Researcher: One lysine on a strand of the target, the antiterminator LoaP from Holdemania, meets both ends of this 75-residue minibinder.

The target sequence is MNWYVLFVRGGMEEKIRDFFLSQGLNAFIPKMKVVFRKQGISELVEKIMFPGYLFIESELEQAAMDEQIKELRMQKTGIVKLLKFDKEGTPALRSEEKDYLERLLGKNKVLEHSTGLIQGNQVIITEGPLQGFESQIVKIDRHKRRAVLELELCGQPTRVSVSLEIVQKID

The starting binder is NSLEITDSEEENEELTDEEEVLIKSLLDFVISLLEFINELFAQGVSKKIINELAYTVKKMGFKVQNLEVELLMNQ

Backbone model:
């Protein structure tokens, strides 16, 4: 299984995903649960993890995926026009990138909330999908209940602000 | 050690409406550049130049994600 990445216009992610699904391509939108807190009230809300990105899980190899995308673009106005003549074609995640995103997202393609603690200058994830990703966490803001996770997508260094609540700090 | 730990006192825990519009506009701009590059190819611009432009614009798309994180986490 390959995971291909398409750029889409902001706000069109769901509509284009639904079109691809109707055509038999397994398109999905990675989402994440984050804590929204205003005036003392906290709740988990679901946000698009990578705005403007659409993912396609497929057995198709590069040349076949590129041809499929070309044909689908011709059928529906508003679908992102990827550059067929791009030397890389439709961008695909490297296998290691796909593997850690699958672990983060699970079957539902949603990154759940994580909790942890800080010991000295290290983070320890006690619950949630960030377990095992401690070395990719480059920033934590305790008040915002967010952490910056540094990953690579299609070989490009990419940051995402994910949900992490630190319940204890130990010196 | 690369881990930065902060405890901001700002009440804004999400992007402002203006920041969200900025990010959306940048993503839309990246898409428009890709569409323009497609038009250049149709007008006969060499495949070498097209590939160089496309590579650069795709990298811009990934960098917009990093900007969103910077706006959110360094307020």
């Amino acid at each position: 299984m390959n995971w291909y990445v398409l750029f889409v216009r902001g706000g069109m992610e769901e509509k284009i995903r639904d079109f691809f699904l109707s055509q038999g391509l397994n398109a999905f939108i990675p989402k994440m649960k984050v804590v929204f807190r205003k005036q003392g009230i906290s709740e988990l809300v679901e946000k698009i993890m990578f705005p403007g990105y659409l993912f396609i899980e497929s057995e198709l190899e590069q040349a076949a995926m590129d041809e499929q995308i070309k044909e689908l673009r011709m059928q529906k106005t508003g679908i992102v026009k990827l550059l067929k003549f791009d030397k890389e074609g439709t961008p695909a995640l490297r296998s290691e990138e796909k593997d850690y995103l699958e672990r983060l997202l699970g079957k539902n393609k949603v990154l759940e909330h994580s909790t942890g603690l800080i010991q000295g200058n290290q983070v320890i994830i006690t619950e949630g999908p960030l377990q095992g990703f401690e070395s990719q966490i480059v920033k934590i803001d305790r008040h915002k209940r967010r952490a910056v996770l540094e990953l690579e997508l299609c070989g490009q260094p990419t940051r995402v602000s994910v949900s992490l609540e630190i319940v204890q700090k130990i010196d | 050690n690369s881990l930065e730990i902060t405890d901001s006192e700002e009440e804004n825990e999400e992007l402002t409406d203006e920041e969200e519009v900025l990010i959306k506009s940048l993503l839309d701009f990246v898409i428009s550049l890709l569409e323009f590059i497609n038009e250049l190819f149709a007008q006969g611009v060499s495949k070498k130049i097209i590939n160089e432009l496309a590579y650069t614009v795709k990298k811009m798309g990934f960098k917009v994600q990093n900007l969103e994180v910077e706006l959110l986490m360094n307020q």

Modeller: That is target Lys139. The binder's short strand pairs alongside it, while its helices cover a surface including target Phe7 and Leu83. All structures and effects here are computed predictions, untested by experiment.

Researcher: What does N1G do?

Modeller: Predicted binding is unchanged, so the start remains the current lead. Neither residue at this loop tip holds the target, and losses elsewhere, including binder Ile37 against target Leu83, carry no evident cost.

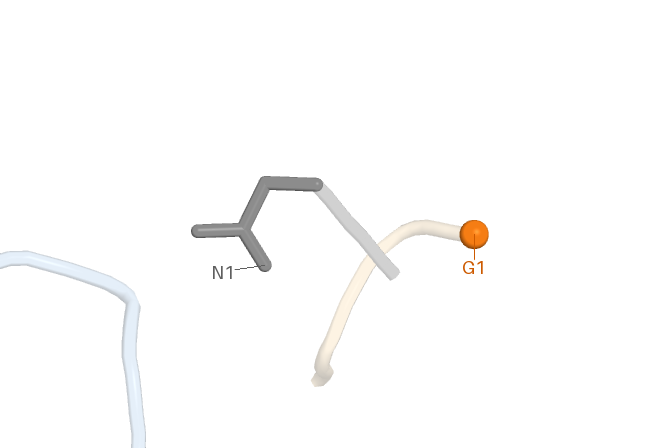
N1G is shown with the old residue gray and the new orange; no target residue, otherwise blue, is near enough to draw. Dashes in these pictures mark polar contacts in a single prediction; the text follows the consensus of the predictions, so the two can differ.

Researcher: And L34P, in the first helix?

Modeller: It scores far below the current lead. Binder Leu34 rests against target Leu83, whereas the mutant cannot be placed reliably. Proline probably disrupts the helix by removing a backbone hydrogen-bond donor.

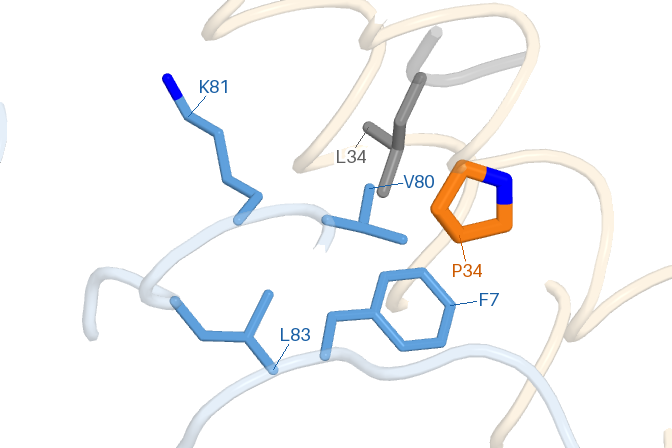
L34P is shown with target Phe7, Val80, Lys81 and Leu83.

Researcher: What about Q75N, at the C-terminus?

Modeller: Predicted binding is greatly improved, making this the current lead. Both amides only graze target Lys144. Elsewhere, binder Ile5, Thr6 and Asn12 gain packing while Asp7 and Glu14 lose contacts, but nothing clearly explains so large an effect.

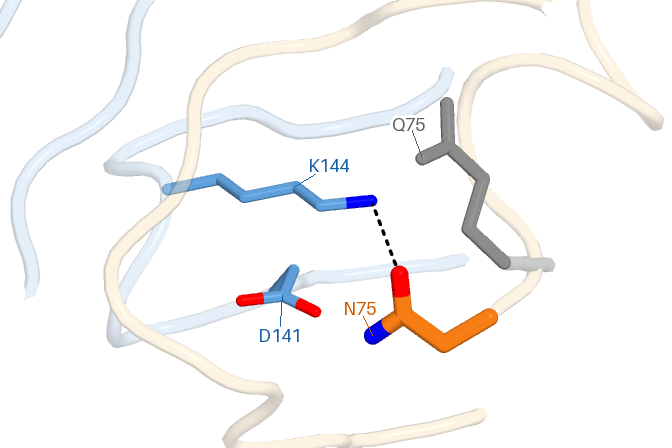
Q75N is shown with target Asp141 and Lys144.

Researcher: How does I37A fare in the first helix?

Modeller: The predicted effect is strongly negative. Isoleucine brushes target Lys81 and alanine does not; binder Leu34 and Asn38 also lose that lysine. The larger side chain may help position its neighbours.

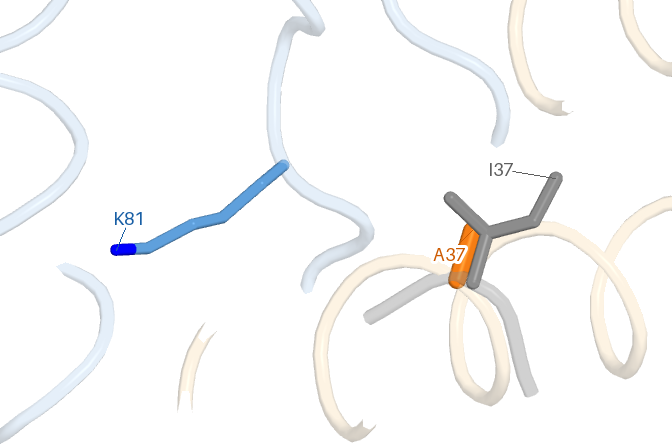
I37A is shown with target Lys81.

Researcher: And E11S, in the loop after the strand?

Modeller: It is predicted to diminish binding sharply. Glutamate's faint contact with target His143 and Lys144 disappears, and binder Asn12 releases target Phe36 and Arg37. Loop rearrangement may be responsible, although binder Glu13 and Glu14 gain contacts.

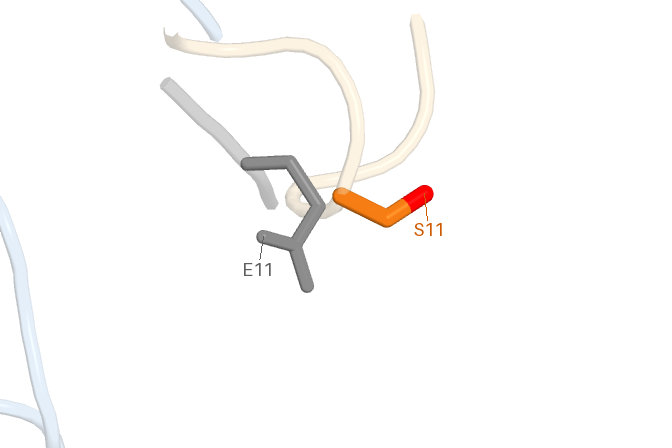
E11S is shown with no target residue in range.

Researcher: What happens with E13D+F41E?

Modeller: Predicted binding is improved, and both mutations join the current lead. Binder loop residue 13 trades salt bridges with target Lys47 and Arg146 for one with target Arg37. In the first helix, Phe41 has no stable partner, whereas Glu41 pairs with target Lys81. Acids plausibly suit these basic patches, but neither mutation can be credited alone.

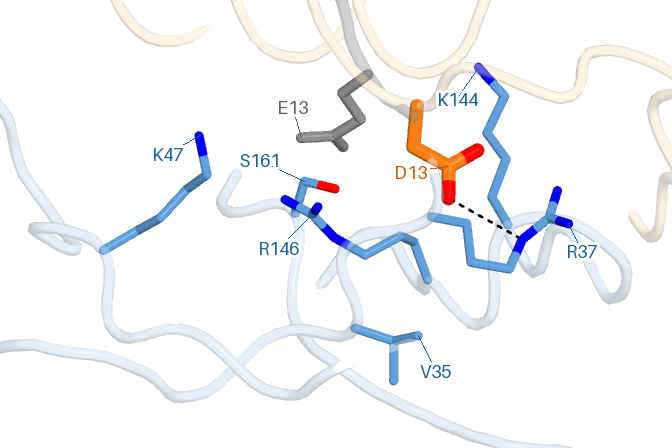
E13D is shown with target Arg37, Lys47, Lys144 and Arg146.

Researcher: And E10S, in the same loop?

Modeller: The predicted effect is neutral, so it is not kept. Serine loses the salt bridge to target Lys144 but retains the backbone hydrogen bond to His143, suggesting the charge is dispensable.

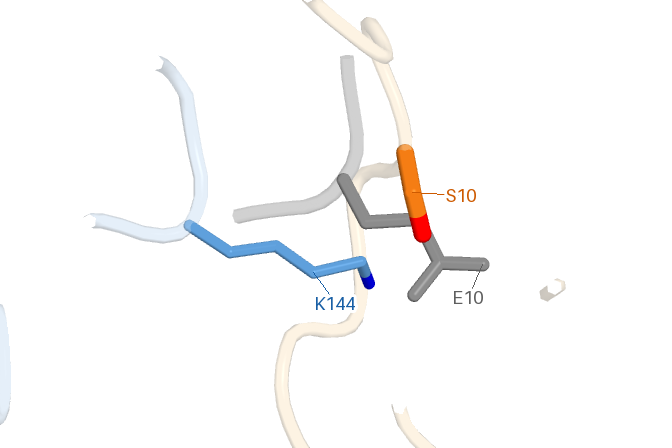
E10S is shown with target Lys144.

Researcher: What about nearby E14G?

Modeller: It scores level with the current lead, which stays. Glutamate lies against target Phe36 and pairs with target Lys47; glycine merely skims the ring. This salt bridge also looks optional.

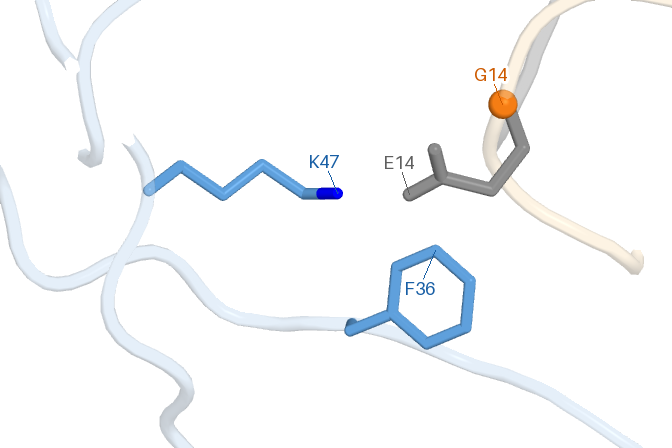
E14G is shown with target Phe36 and Lys47.

Researcher: K58D reverses a charge in the second helix. What follows?

Modeller: Predicted binding is unchanged, as is the current lead. Aspartate keeps lysine's contacts with target Leu83 and Lys84 but loses Phe85, Cys154 and Gln156. New packing by binder Asn51 and Tyr55 may compensate.

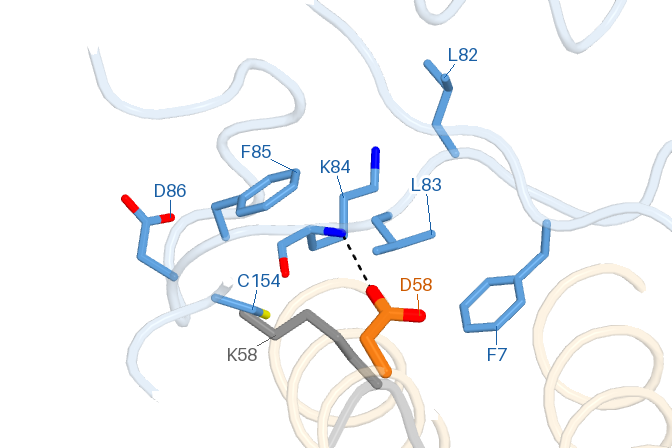
K58D is shown with target Leu83, Lys84, Phe85 and Cys154.

Researcher: And the loop mutant S8D+E11L?

Modeller: The predicted effect is neutral, and neither is kept. Binder positions 8 and 6 lose hydrogen bonds to target Asp141. Position 11 has no lasting contact before or after, so the E11S result probably reflects serine or that earlier context more than a need for glutamate.

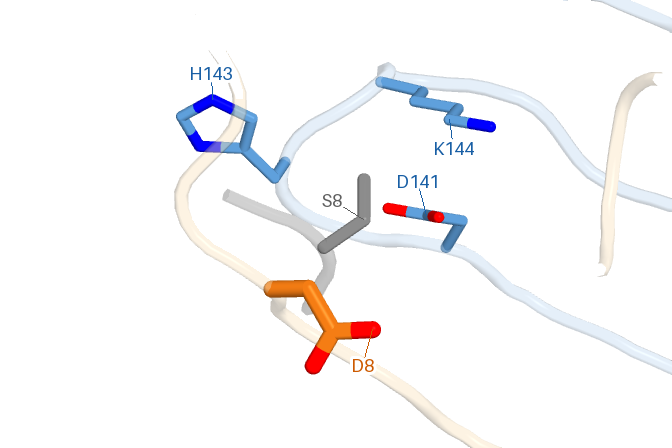
S8D is shown with target Asp141, His143 and Lys144.

Researcher: What does L3F do, just before the strand?

Modeller: It ties with the current lead and is set aside. Like leucine, phenylalanine nestles against target Val123, Val138 and Ile140, though it exchanges Ile137 and Lys139 for Asn121. Either hydrophobic shape seems to fit.

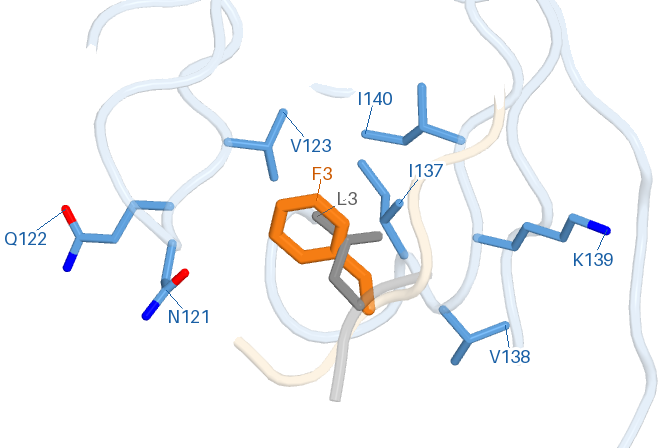
L3F is shown with target Asn121, Val123, Val138 and Ile140.

Researcher: And D7T, just after the strand?

Modeller: Predicted binding is unchanged, so aspartate stays. Threonine removes a like charge near target Asp141 and touches His143, but gives up Arg142 packing and the hydrogen bond to His143's backbone. These effects may cancel.

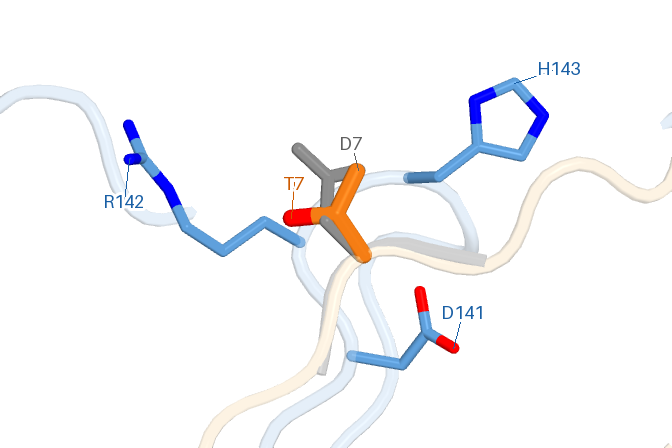
D7T is shown with target Asp141, Arg142 and His143.

Researcher: How about E9Q?

Modeller: The predicted effect is neutral, leaving the current lead in place. Either loop residue scarcely reaches target His143, so the charge probably contributes little.

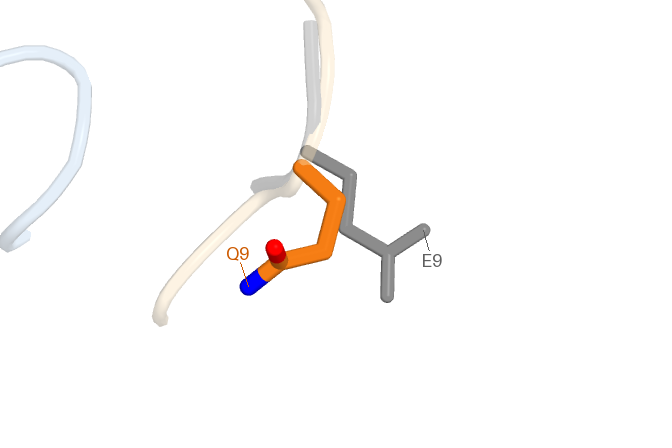
E9Q is shown with no target residue in range.

Researcher: What about V30I+N38G, in the first helix?

Modeller: Predicted binding is reduced. Binder position 30 touches target Phe7 either way, but glycine loses asparagine's packing against target Arg73 and hydrogen bonds to Lys81 and the Val80 backbone. That suggests N38G is responsible, though this pair cannot establish it.

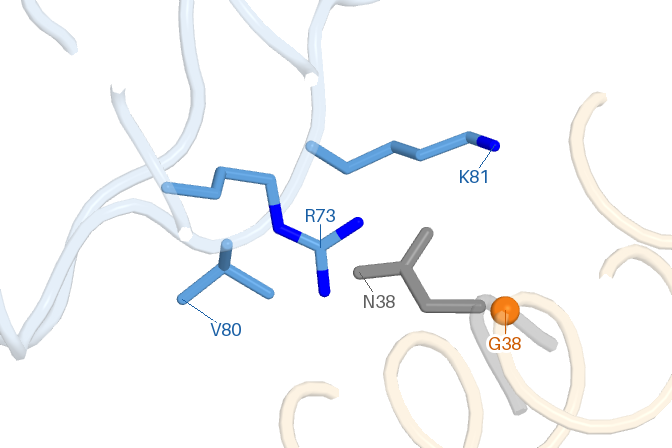
N38G is shown with target Arg73, Val80 and Lys81.

Researcher: And M73Y, late in the second helix?

Modeller: It scores alongside the current lead and is not adopted. Tyrosine keeps packing against target Lys139, Val148 and Ser161. It gains a hydrogen bond to Ser161 while the backbone bond to Lys139 goes, apparently an even exchange.

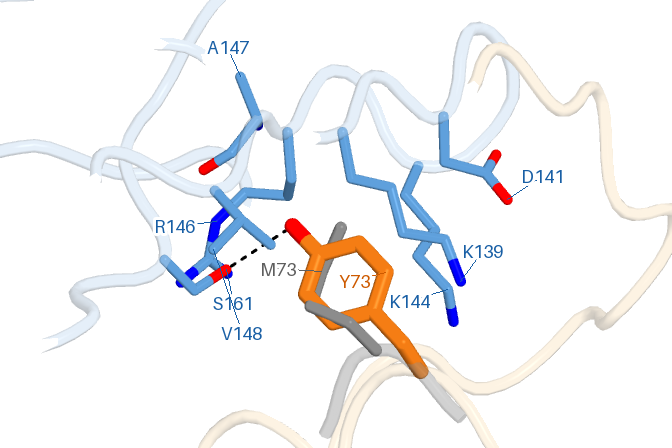
M73Y is shown with target Lys139, Arg146, Val148 and Ser161.

Researcher: What does L27R do in the first helix?

Modeller: It is predicted to boost binding and becomes the current lead. Binder Leu27 has no persistent contact in the preceding lead, whereas arginine lies against target Pro51, with no salt bridge. Its reach may help, as may binder Gln65's hydrogen bond to the backbone of target Met49.

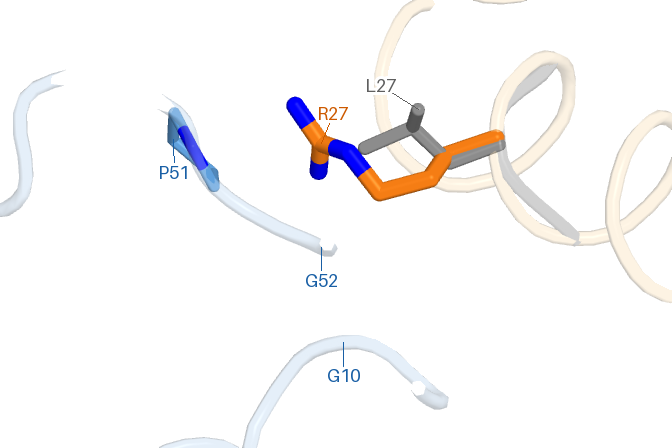
L27R is shown with target Gly10, Pro51 and Gly52.

Researcher: And N38G alone?

Modeller: It scores below the current lead. Contacts with target Arg73, Val80 and Lys81 vanish again, along with binder Glu41's salt bridge. This mutation alone therefore carries a predicted cost, probably through lost hydrogen bonds and a more flexible helix.

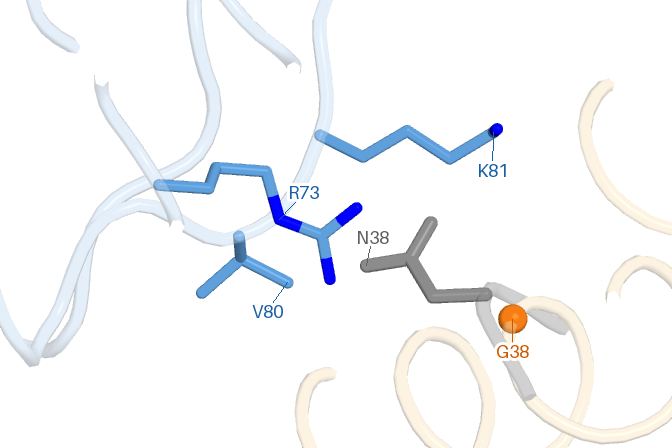
N38G is shown with target Arg73, Val80 and Lys81.

Researcher: How does K58N fare?

Modeller: Predicted binding is unchanged, so lysine stays. Asparagine touches target Phe7 and, like aspartate, retains Leu83 packing and the hydrogen bond to Lys84's backbone. Lysine's charge and other contacts appear replaceable.

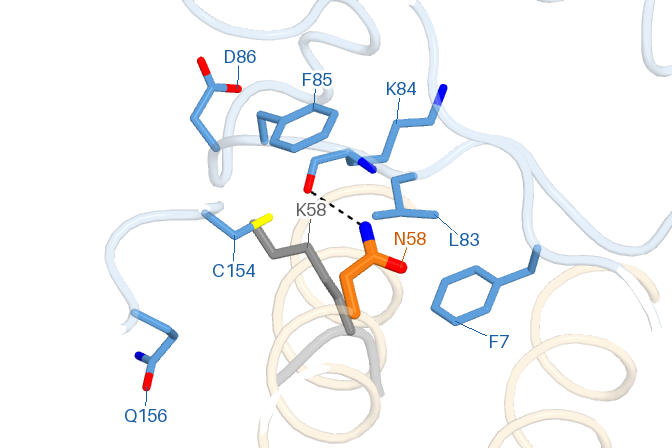
K58N is shown with target Phe7, Leu83, Lys84 and Gln156.

Researcher: Which design ranks highest overall?

Modeller: Q75N+E13D+F41E+L27R, which scores far above the start and has a confidently predicted interface.

Its sequence is NSLEITDSEEENDELTDEEEVLIKSLRDFVISLLEFINELEAQGVSKKIINELAYTVKKMGFKVQNLEVELLMNN

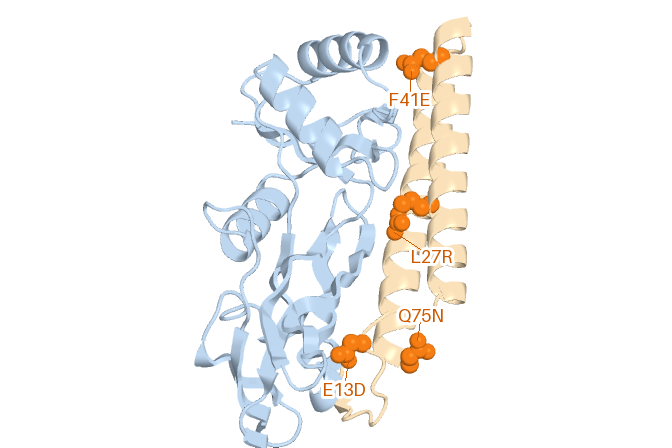
The final complex shows the target pale blue, the binder pale orange and side chains differing from the start as orange spheres.

Researcher: What does this target want from a binder?

Modeller: The predictions favor a short strand whose Glu4 and Thr6 pair with the backbone of target Val138, Ile140 and Arg142, preceded by a hydrophobic residue at position 3. In the second helix, binder Phe62 and Val69 cover target Leu153 and Val148, respectively, while binder Gln65 and Asn66 bond to target backbone, though no mutant probes those helix positions.

In the binder's first helix, they favor leucine at 34, isoleucine at 37, a hydrogen-bonding amide at 38 and arginine at 27. Glu41, facing target Lys81, is favored together with Asp13, and Asn75 is preferred for unclear reasons. Binder positions 58 and 73 and several loop acids tolerate the replacements tried. The changes to avoid, by these predictions, are proline at 34, alanine at 37, glycine at 38 and serine at 11.